# An antibody Fv against a DUF2922 protein from Mahella

A phenylalanine on a β-strand marked the site on this target, a DUF2922 domain-containing protein from Mahella. From there the site ran along the strand, through a lysine-bearing loop, and across a helix to the loop beyond. Every structure and outcome described here came from a model's prediction, and none from an experiment.

Target: MENVLELLFENAAGRAFRITLNDPKPDLTPAQIQSAMALVLSNDIFDLEAGPYTISGANIITTDTTPIELA

Starting Fv: VH: EVQLVESGGGLVQPGGSLRLSCAASGFTFSDYSIHWVRQAPGKGLEWVASIIIVLDYESYADSVKGRFTISADTSKNTAYLQMNSLRAEDTAVYYCARAFIGYSKRIRQPGNSSFDYWGQGTLVTVSS VL: DIQMTQSPSSLSASVGDRVTITCRASQSIDDDLAWYQQKPGKAPKLLIYSASSLQSGVPSRFSGSRSGTDFTLTISSLQPEDFATYYCQQYDSSPYTFGQGTKVEIK

Modelled complex:
């Protein structure tokens, strides 16, 4: 089982931007995630032409692979 | 005034353990990442581990995975490096440094900024 | 892992000389490169970030530049206090690797 934290941002033009983090702690709270996303925005790390980005959402993506044994 | 002060270094036998501390002051601790960088005598700098404090997200160099654990206590504004199963090659001065929480545009993952403030270092000697 | 190859490993120069140190990344790191100065017995000090941005409080004789994956630290007029070892570091992706260092000795 693999987990990926997905942080979603978008600008006024609707252009989306996504940051991913592999194997996040399972007990992360929405408040911690929102604080981390706010820090990313405030540190002015986007060098993009389409103006400022805002937070649009976050997801935990869980992938579980069950191998099927073949004869 | 931004300050980072390492402590906990000393002499330890191979297979032993030490816990290093990095006491921070003069900035909002939880807004940053903390990194441990070591320097063996007469050698260059080697990144060891980091923690993105707000996410409790830990990263490690391959040479220390499974043996070292980085953590942070926001109530004390202090980061820690728990070092277990120590080897002679772990002998070094250990520095802590801070960085802004950054982002790598190329790989679309959390990255770091440069390390703008460093502590004075603490010496760890692993010898029989 | 991203390897940072720094050259030369050491150099000797006179006060007033122009000194150039190079660092090559094994793959693209954009502008996510820093230069540090370390004097004997001291912690490293940040000089340049984002490949070419001068850290506050660092003398203007220090400058950084980039061409593709090749990065250069230049000291335009070497001063006696510039005797030190210089390191480049990529901070694009973990592990955050350093170059091997360049020791600058003043004649």

Numbering is sequential along each chain; antibody residues carry VH or VL, and unprefixed residues belong to the target. At the start, CDR-H2 lay against Leu21, Lys25 and the helix around Ala36, while CDR-H3 covered Phe17, Ile19 and the stretch from Asn43 to Asp47. Each mutant was made from, and compared with, the best design so far, called the template. Only a mutant that ranked higher replaced it.

## CDR-H3 around Phe17

VH p.Tyr103Asp with VH p.Lys105Arg reduced predicted binding. The tyrosine had rested among Phe17, Ile19, Ile45 and Phe46, where aspartate found no lasting contact, plausibly because a short, charged group suits that greasy patch poorly. The arginine only grazed Ile45 and Phe46, the lysine's salt bridge to Asp47 was gone, and the Fv shifted.

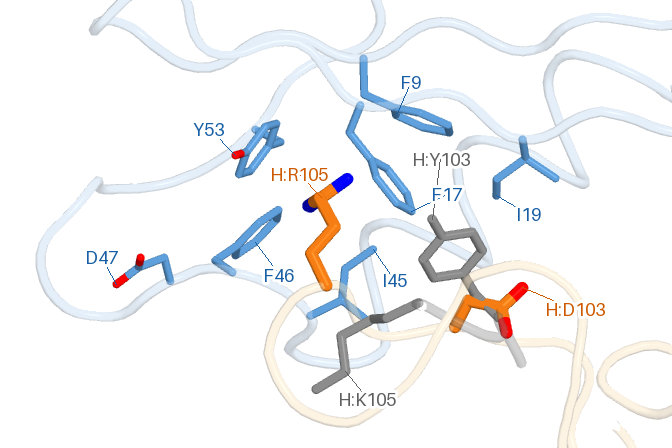
VH p.Tyr103Asp and VH p.Lys105Arg near Phe17, Ile19, Phe46 and Asp47, with old side chains gray, new ones orange and target residues blue. The close-ups each come from a single predicted structure, whose polar contacts are dashed; a bond that most other predictions lack is treated as absent in the text.

VH p.Ile34Met with VH p.Arg108Met ranked higher and became the template. VH Met108 kept the arginine's contact with Phe17 and its main-chain hydrogen bond to Thr20, and VH Leu55 picked up Ile33. An uncharged side chain may sit more comfortably beside Phe17, although VH Met34, which made no steady target contact, could have contributed indirectly.

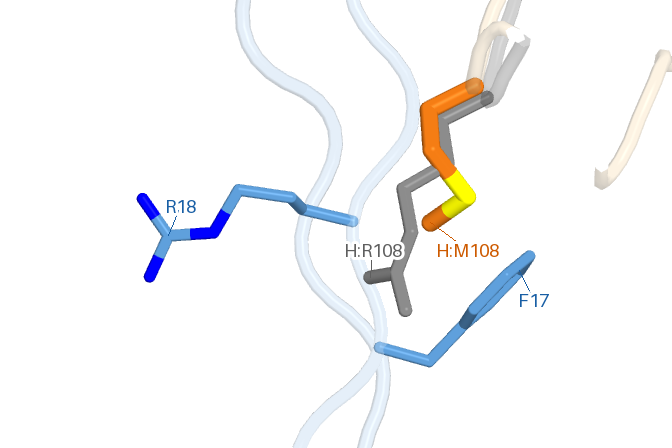
VH p.Arg108Met beside Phe17 and Arg18.

## The helix and the end of the strand

With VH p.Val54Gln and VH p.Tyr57Asp, predicted affinity was far lower. In the template, VH Val54 touched Ala36 and hydrogen-bonded to Gln32 through its backbone, while VH Tyr57 lay against Leu21 and bonded to the Asn22 backbone. Polar replacements may have weakened that packing, but the mutant could not be placed reliably.

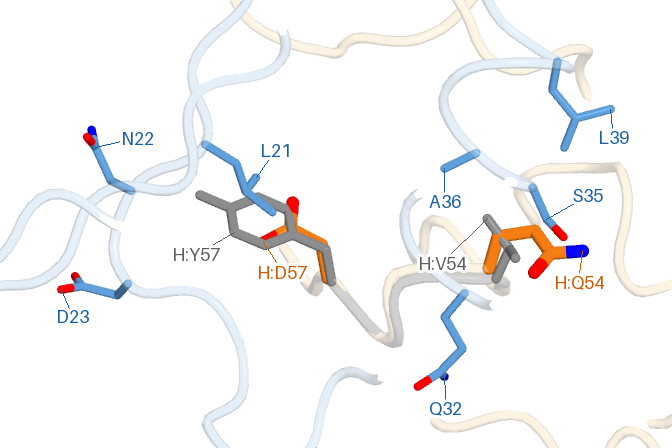
VH p.Val54Gln and VH p.Tyr57Asp with Leu21, Asn22, Gln32 and Ala36.

VH p.Asp31Lys plus VH p.Tyr103Met was predicted to destabilize the complex severely. VH residue 31 traded Leu39 for Asn43, and the methionine retained Phe17, Ile19 and Phe46 but not Ile45. The Fv moved, pulling VH Val54 away from Gln32 and Ala36. That displacement may explain the loss, though it could not be assigned to either mutation.

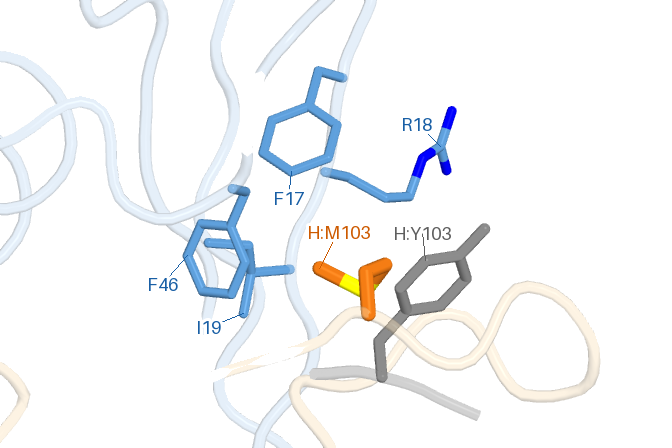
VH p.Tyr103Met near Phe17, Ile19 and Phe46, with the old binder laid onto the new pose.

The mutant carrying VH p.Tyr57Lys and VH p.Phe100Arg ranked lower. The lysine preserved the Leu21 contact and the bond to Asn22, but the arginine merely brushed Asn43, against which the phenylalanine had rested. VH Leu55 also lost Leu28 and Ile33, suggesting a looser fit along the helix.

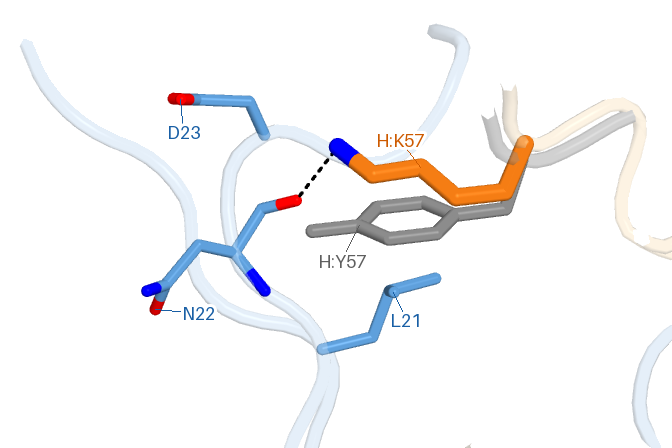
VH p.Tyr57Lys beside Leu21, Asn22 and Asp23.

Combining VH p.Tyr57Phe with VH p.Lys105Asp greatly reduced predicted binding. No trustworthy arrangement emerged, so the explanation was tentative. Phenylalanine lacks the hydroxyl that could bond to Asn22, and the aspartate put a negative charge where lysine had skimmed the acidic Asp47.

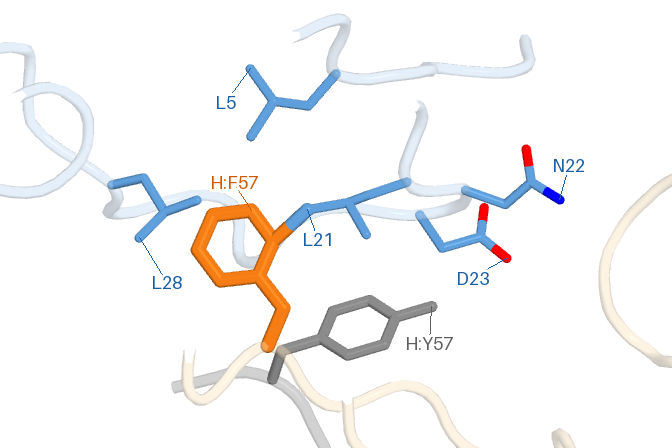
VH p.Tyr57Phe near Leu21, Asn22 and Leu28.

On its own, VH p.Val54Ala lowered predicted affinity. Alanine still touched Ala36, but the backbone hydrogen bond to Gln32 disappeared. Valine's larger side chain probably helped seat the loop where that bond could form.

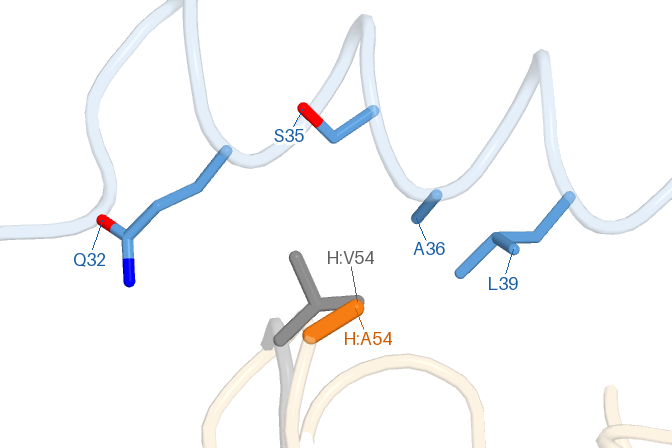
VH p.Val54Ala facing Gln32, Ser35, Ala36 and Leu39.

## Asn43 and the surface between helix and strand

VH p.Phe100Leu together with VH p.Ser113Tyr improved predicted binding, and both were carried forward. Leucine maintained the contact with Asn43. Where serine had made no lasting contact, tyrosine leaned on Asn43 and hydrogen-bonded to its backbone. That added reach was a plausible benefit, though neither mutation was tested alone. Elsewhere, VH Tyr103 gained Val40 and VH Tyr57 lost its bond to Asn22.

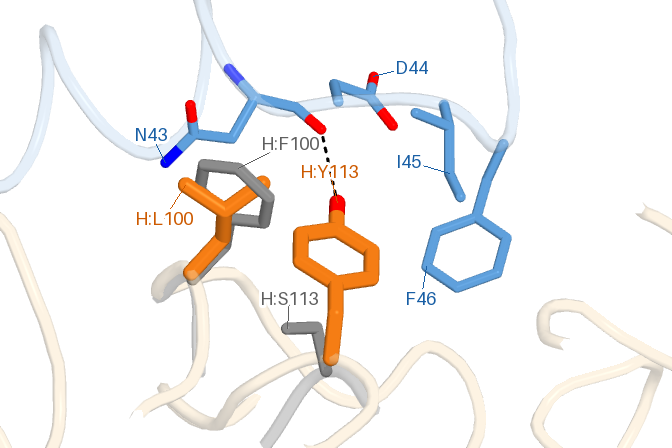
VH p.Phe100Leu and VH p.Ser113Tyr around Asn43, Asp44 and Ile45.

VH p.Leu55Ile with VH p.Tyr103Asp ranked far lower. The leucine had touched Ala36, and the tyrosine Phe17, Ile19 and Val40; the mutant's placement was too uncertain to read. A carboxylate facing hydrophobic residues was again a suspect, but isoleucine's different branching may also have mattered.

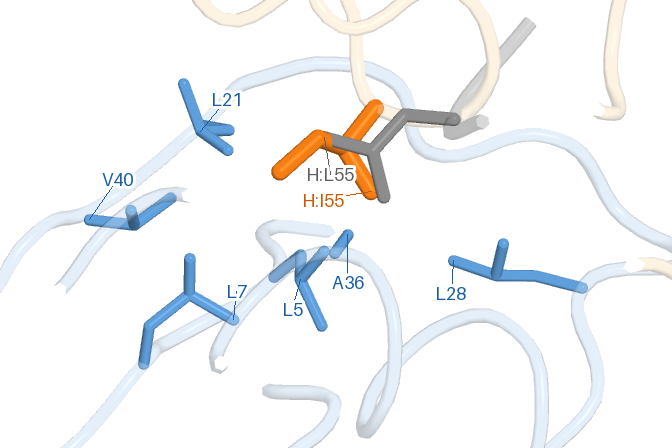
VH p.Leu55Ile among Leu21, Leu28, Ala36 and Val40.

For VH p.Val54Met with VH p.Tyr103Phe, predicted affinity was lower. Both residues kept their predecessors' contacts, with methionine adding Ser35 and phenylalanine adding Asp44. The contacts therefore did not explain the decline.

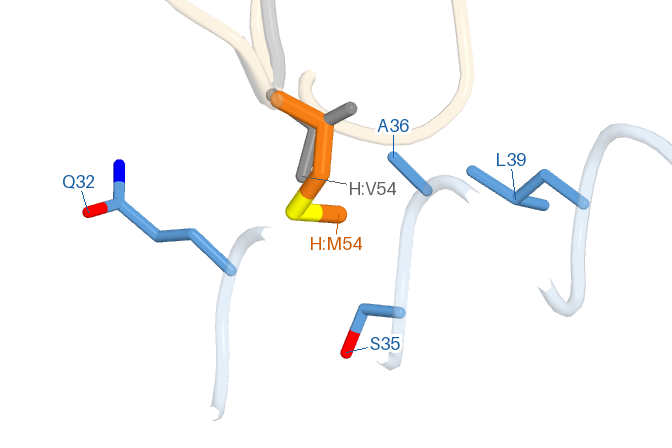
VH p.Val54Met against Gln32, Ser35 and Ala36.

The single mutation VH p.Pro110Leu was predicted to stabilize the complex and entered the template. Leucine kept proline's contacts with Ile19 and Leu21, reached Leu7, and formed a main-chain hydrogen bond with Thr20. Proline has no amide hydrogen to donate, so the change probably helped both backbone pairing and hydrophobic packing. VH Tyr57 recovered its bond to Asn22, while VH Tyr113 lost its bond to Asn43.

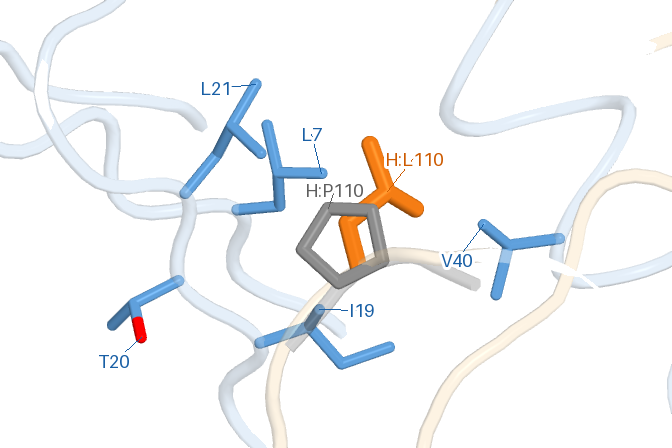
VH p.Pro110Leu with Leu7, Ile19, Thr20 and Leu21.

## The Lys25 loop, the strand and Phe46

VH p.Glu58Met with VH p.Tyr103Pro left predicted binding essentially unchanged. The glutamate's salt bridge to Lys25 vanished, but VH Asp56 formed one instead, perhaps compensating. Proline kept Ile19 while giving up Val40, Asp44 and Phe46, and VH Leu110 lost Leu7 and Ile19. Why so much lost packing was tolerated remained unclear.

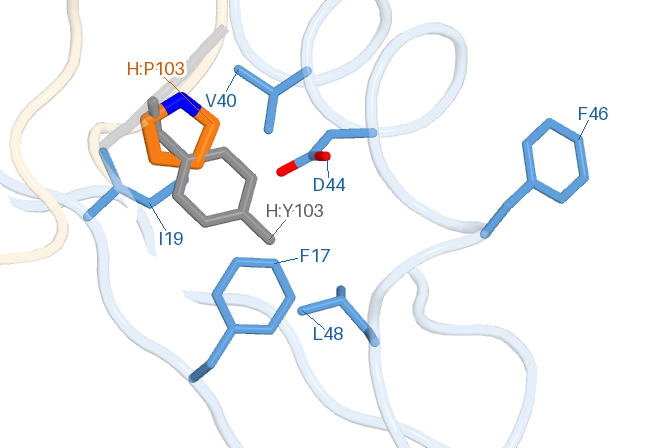
VH p.Tyr103Pro near Ile19, Val40, Asp44 and Phe46.

The pair VH p.Asp56Gln and VH p.Tyr57Gln ranked about level with the template. VH Gln56 loosened the contact with Lys25, whereas VH Gln57 lost Pro24, kept Leu21 and bonded to the backbones of Asn22 and Asp23. A neutral amide apparently could stand in for tyrosine here.

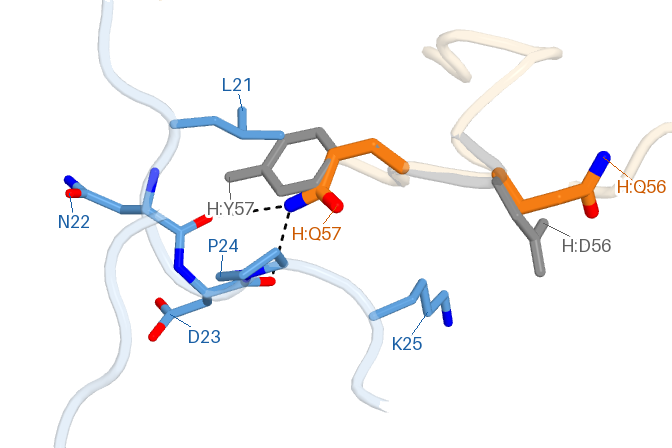
VH p.Asp56Gln and VH p.Tyr57Gln along the stretch from Leu21 to Lys25.

With VH p.Met108Phe and VL p.Asp32Phe, predicted affinity hardly moved. VH Phe108 retained Phe17 and the main-chain bond to Thr20, seemingly doing the methionine's job. VL residue 32 lost only a glancing contact with Phe46, and VH Tyr103 lost its hydrogen bond to Asp44.

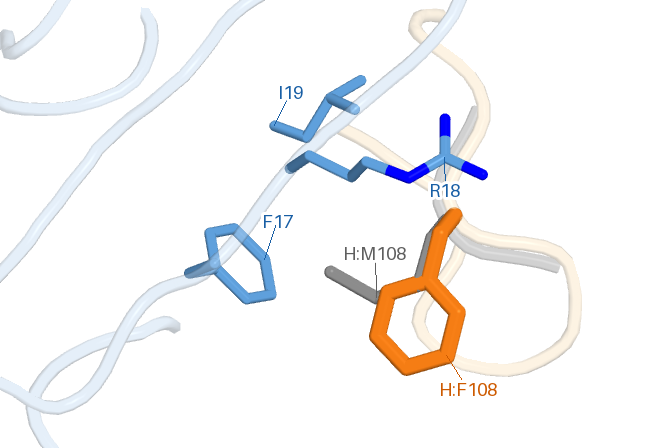
VH p.Met108Phe beside Phe17, Arg18 and Ile19.

VH p.Tyr103Phe alone made no appreciable difference to predicted binding. The ring still met Ile19, Val40 and Phe46, so the lost bond to Asp44 appeared dispensable. This hinted that VH Met54 was the liability in the earlier pairing, although the template had since changed.

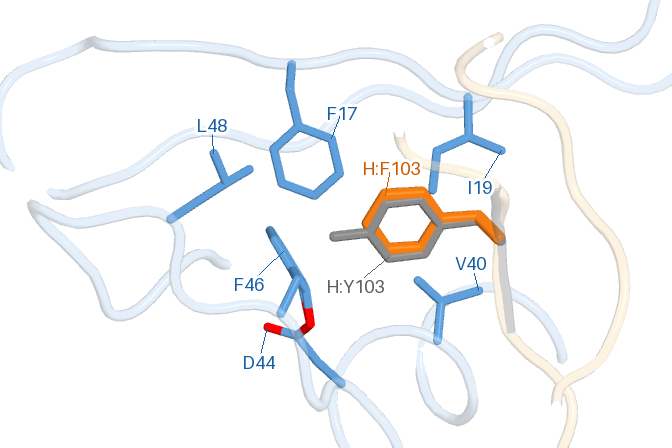
VH p.Tyr103Phe among Ile19, Val40, Asp44 and Phe46.

VH p.Met108Phe combined with VH p.Leu110Thr was predicted to destabilize the complex. Threonine kept Leu21 and added a hydrogen bond to the Thr20 backbone but gave up Leu7 and Ile19, and VH Phe108 came away from Phe17. Since that phenylalanine had been tolerated before, the smaller, more polar threonine was the likelier cause.

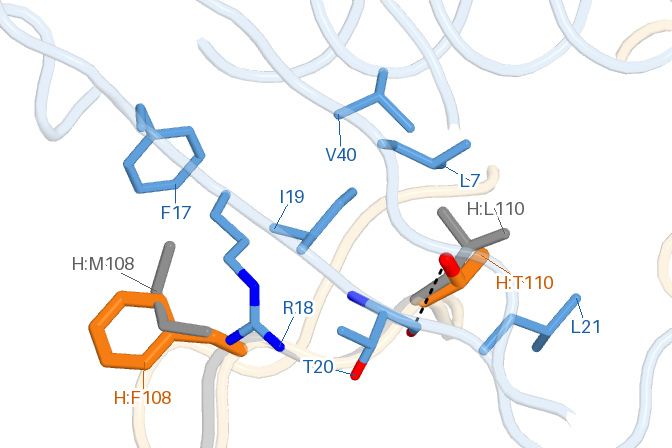
VH p.Met108Phe and VH p.Leu110Thr with Leu7, Phe17, Ile19 and Thr20.

VH p.Tyr57Phe with VH p.Leu100Ala ranked about the same as the template. Phenylalanine held Leu21 without the Pro24 contact or Asn22 bond, and alanine scarcely reached Asn43, which the leucine had covered. Those interactions seemed to matter little here, casting more suspicion on VH Asp105 in the earlier mutant with VH Phe57.

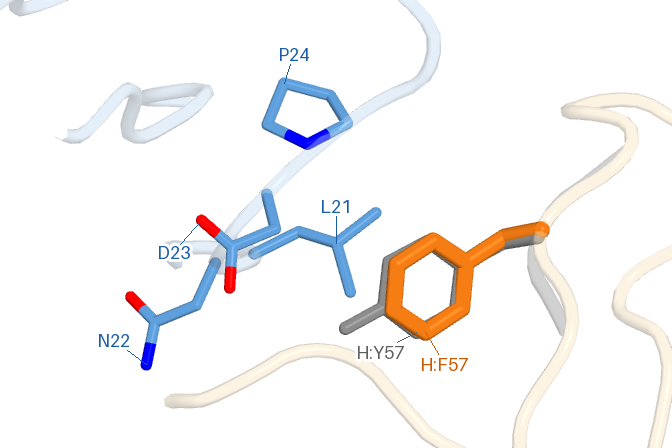
VH p.Tyr57Phe next to Leu21, Asn22 and Pro24.

## The interface as a whole

The best design ranked far higher than the start and had a confidently modelled interface. It carried p.Ile34Met, p.Phe100Leu, p.Arg108Met, p.Pro110Leu and p.Ser113Tyr, all in VH.

Final Fv: VH: EVQLVESGGGLVQPGGSLRLSCAASGFTFSDYSMHWVRQAPGKGLEWVASIIIVLDYESYADSVKGRFTISADTSKNTAYLQMNSLRAEDTAVYYCARALIGYSKRIMQLGNYSFDYWGQGTLVTVSS VL: DIQMTQSPSSLSASVGDRVTITCRASQSIDDDLAWYQQKPGKAPKLLIYSASSLQSGVPSRFSGSRSGTDFTLTISSLQPEDFATYYCQQYDSSPYTFGQGTKVEIK

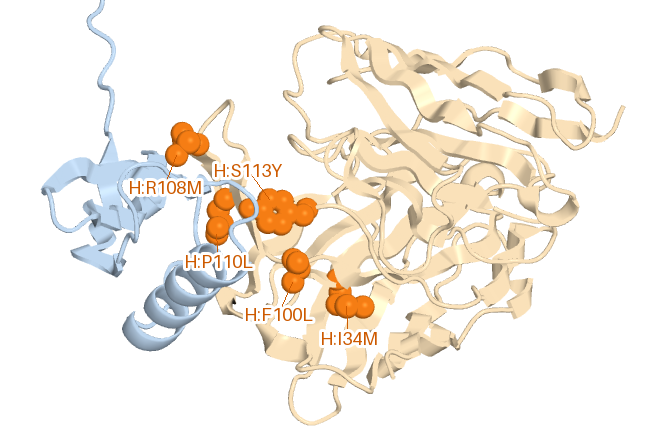
The final complex, with the target pale blue, the binder pale orange and side chains that differ from the start as orange spheres.

The predictions favored a CDR-H3 that paired its backbone with Thr20 and covered the neighboring hydrophobic surface: VH Met108 at Phe17 and, best supported, VH Leu110 at Leu7, Ile19 and Leu21. Along the helix they favored VH Val54 at Gln32 and Ala36, with VH Leu55 alongside, and the combination of VH Leu100 and VH Tyr113 at Asn43. An acidic CDR-H2 residue partnered Lys25.

In the last template, VH position 57 accepted tyrosine, phenylalanine or glutamine, and VH position 103 accepted tyrosine, phenylalanine or even proline. The predictions disfavored alanine at VH 54 and probably threonine at VH 110. On the weaker evidence of paired mutations, they also argued against longer side chains at VH 54, a charge at VH 57, and aspartate at VH 103 or VH 105.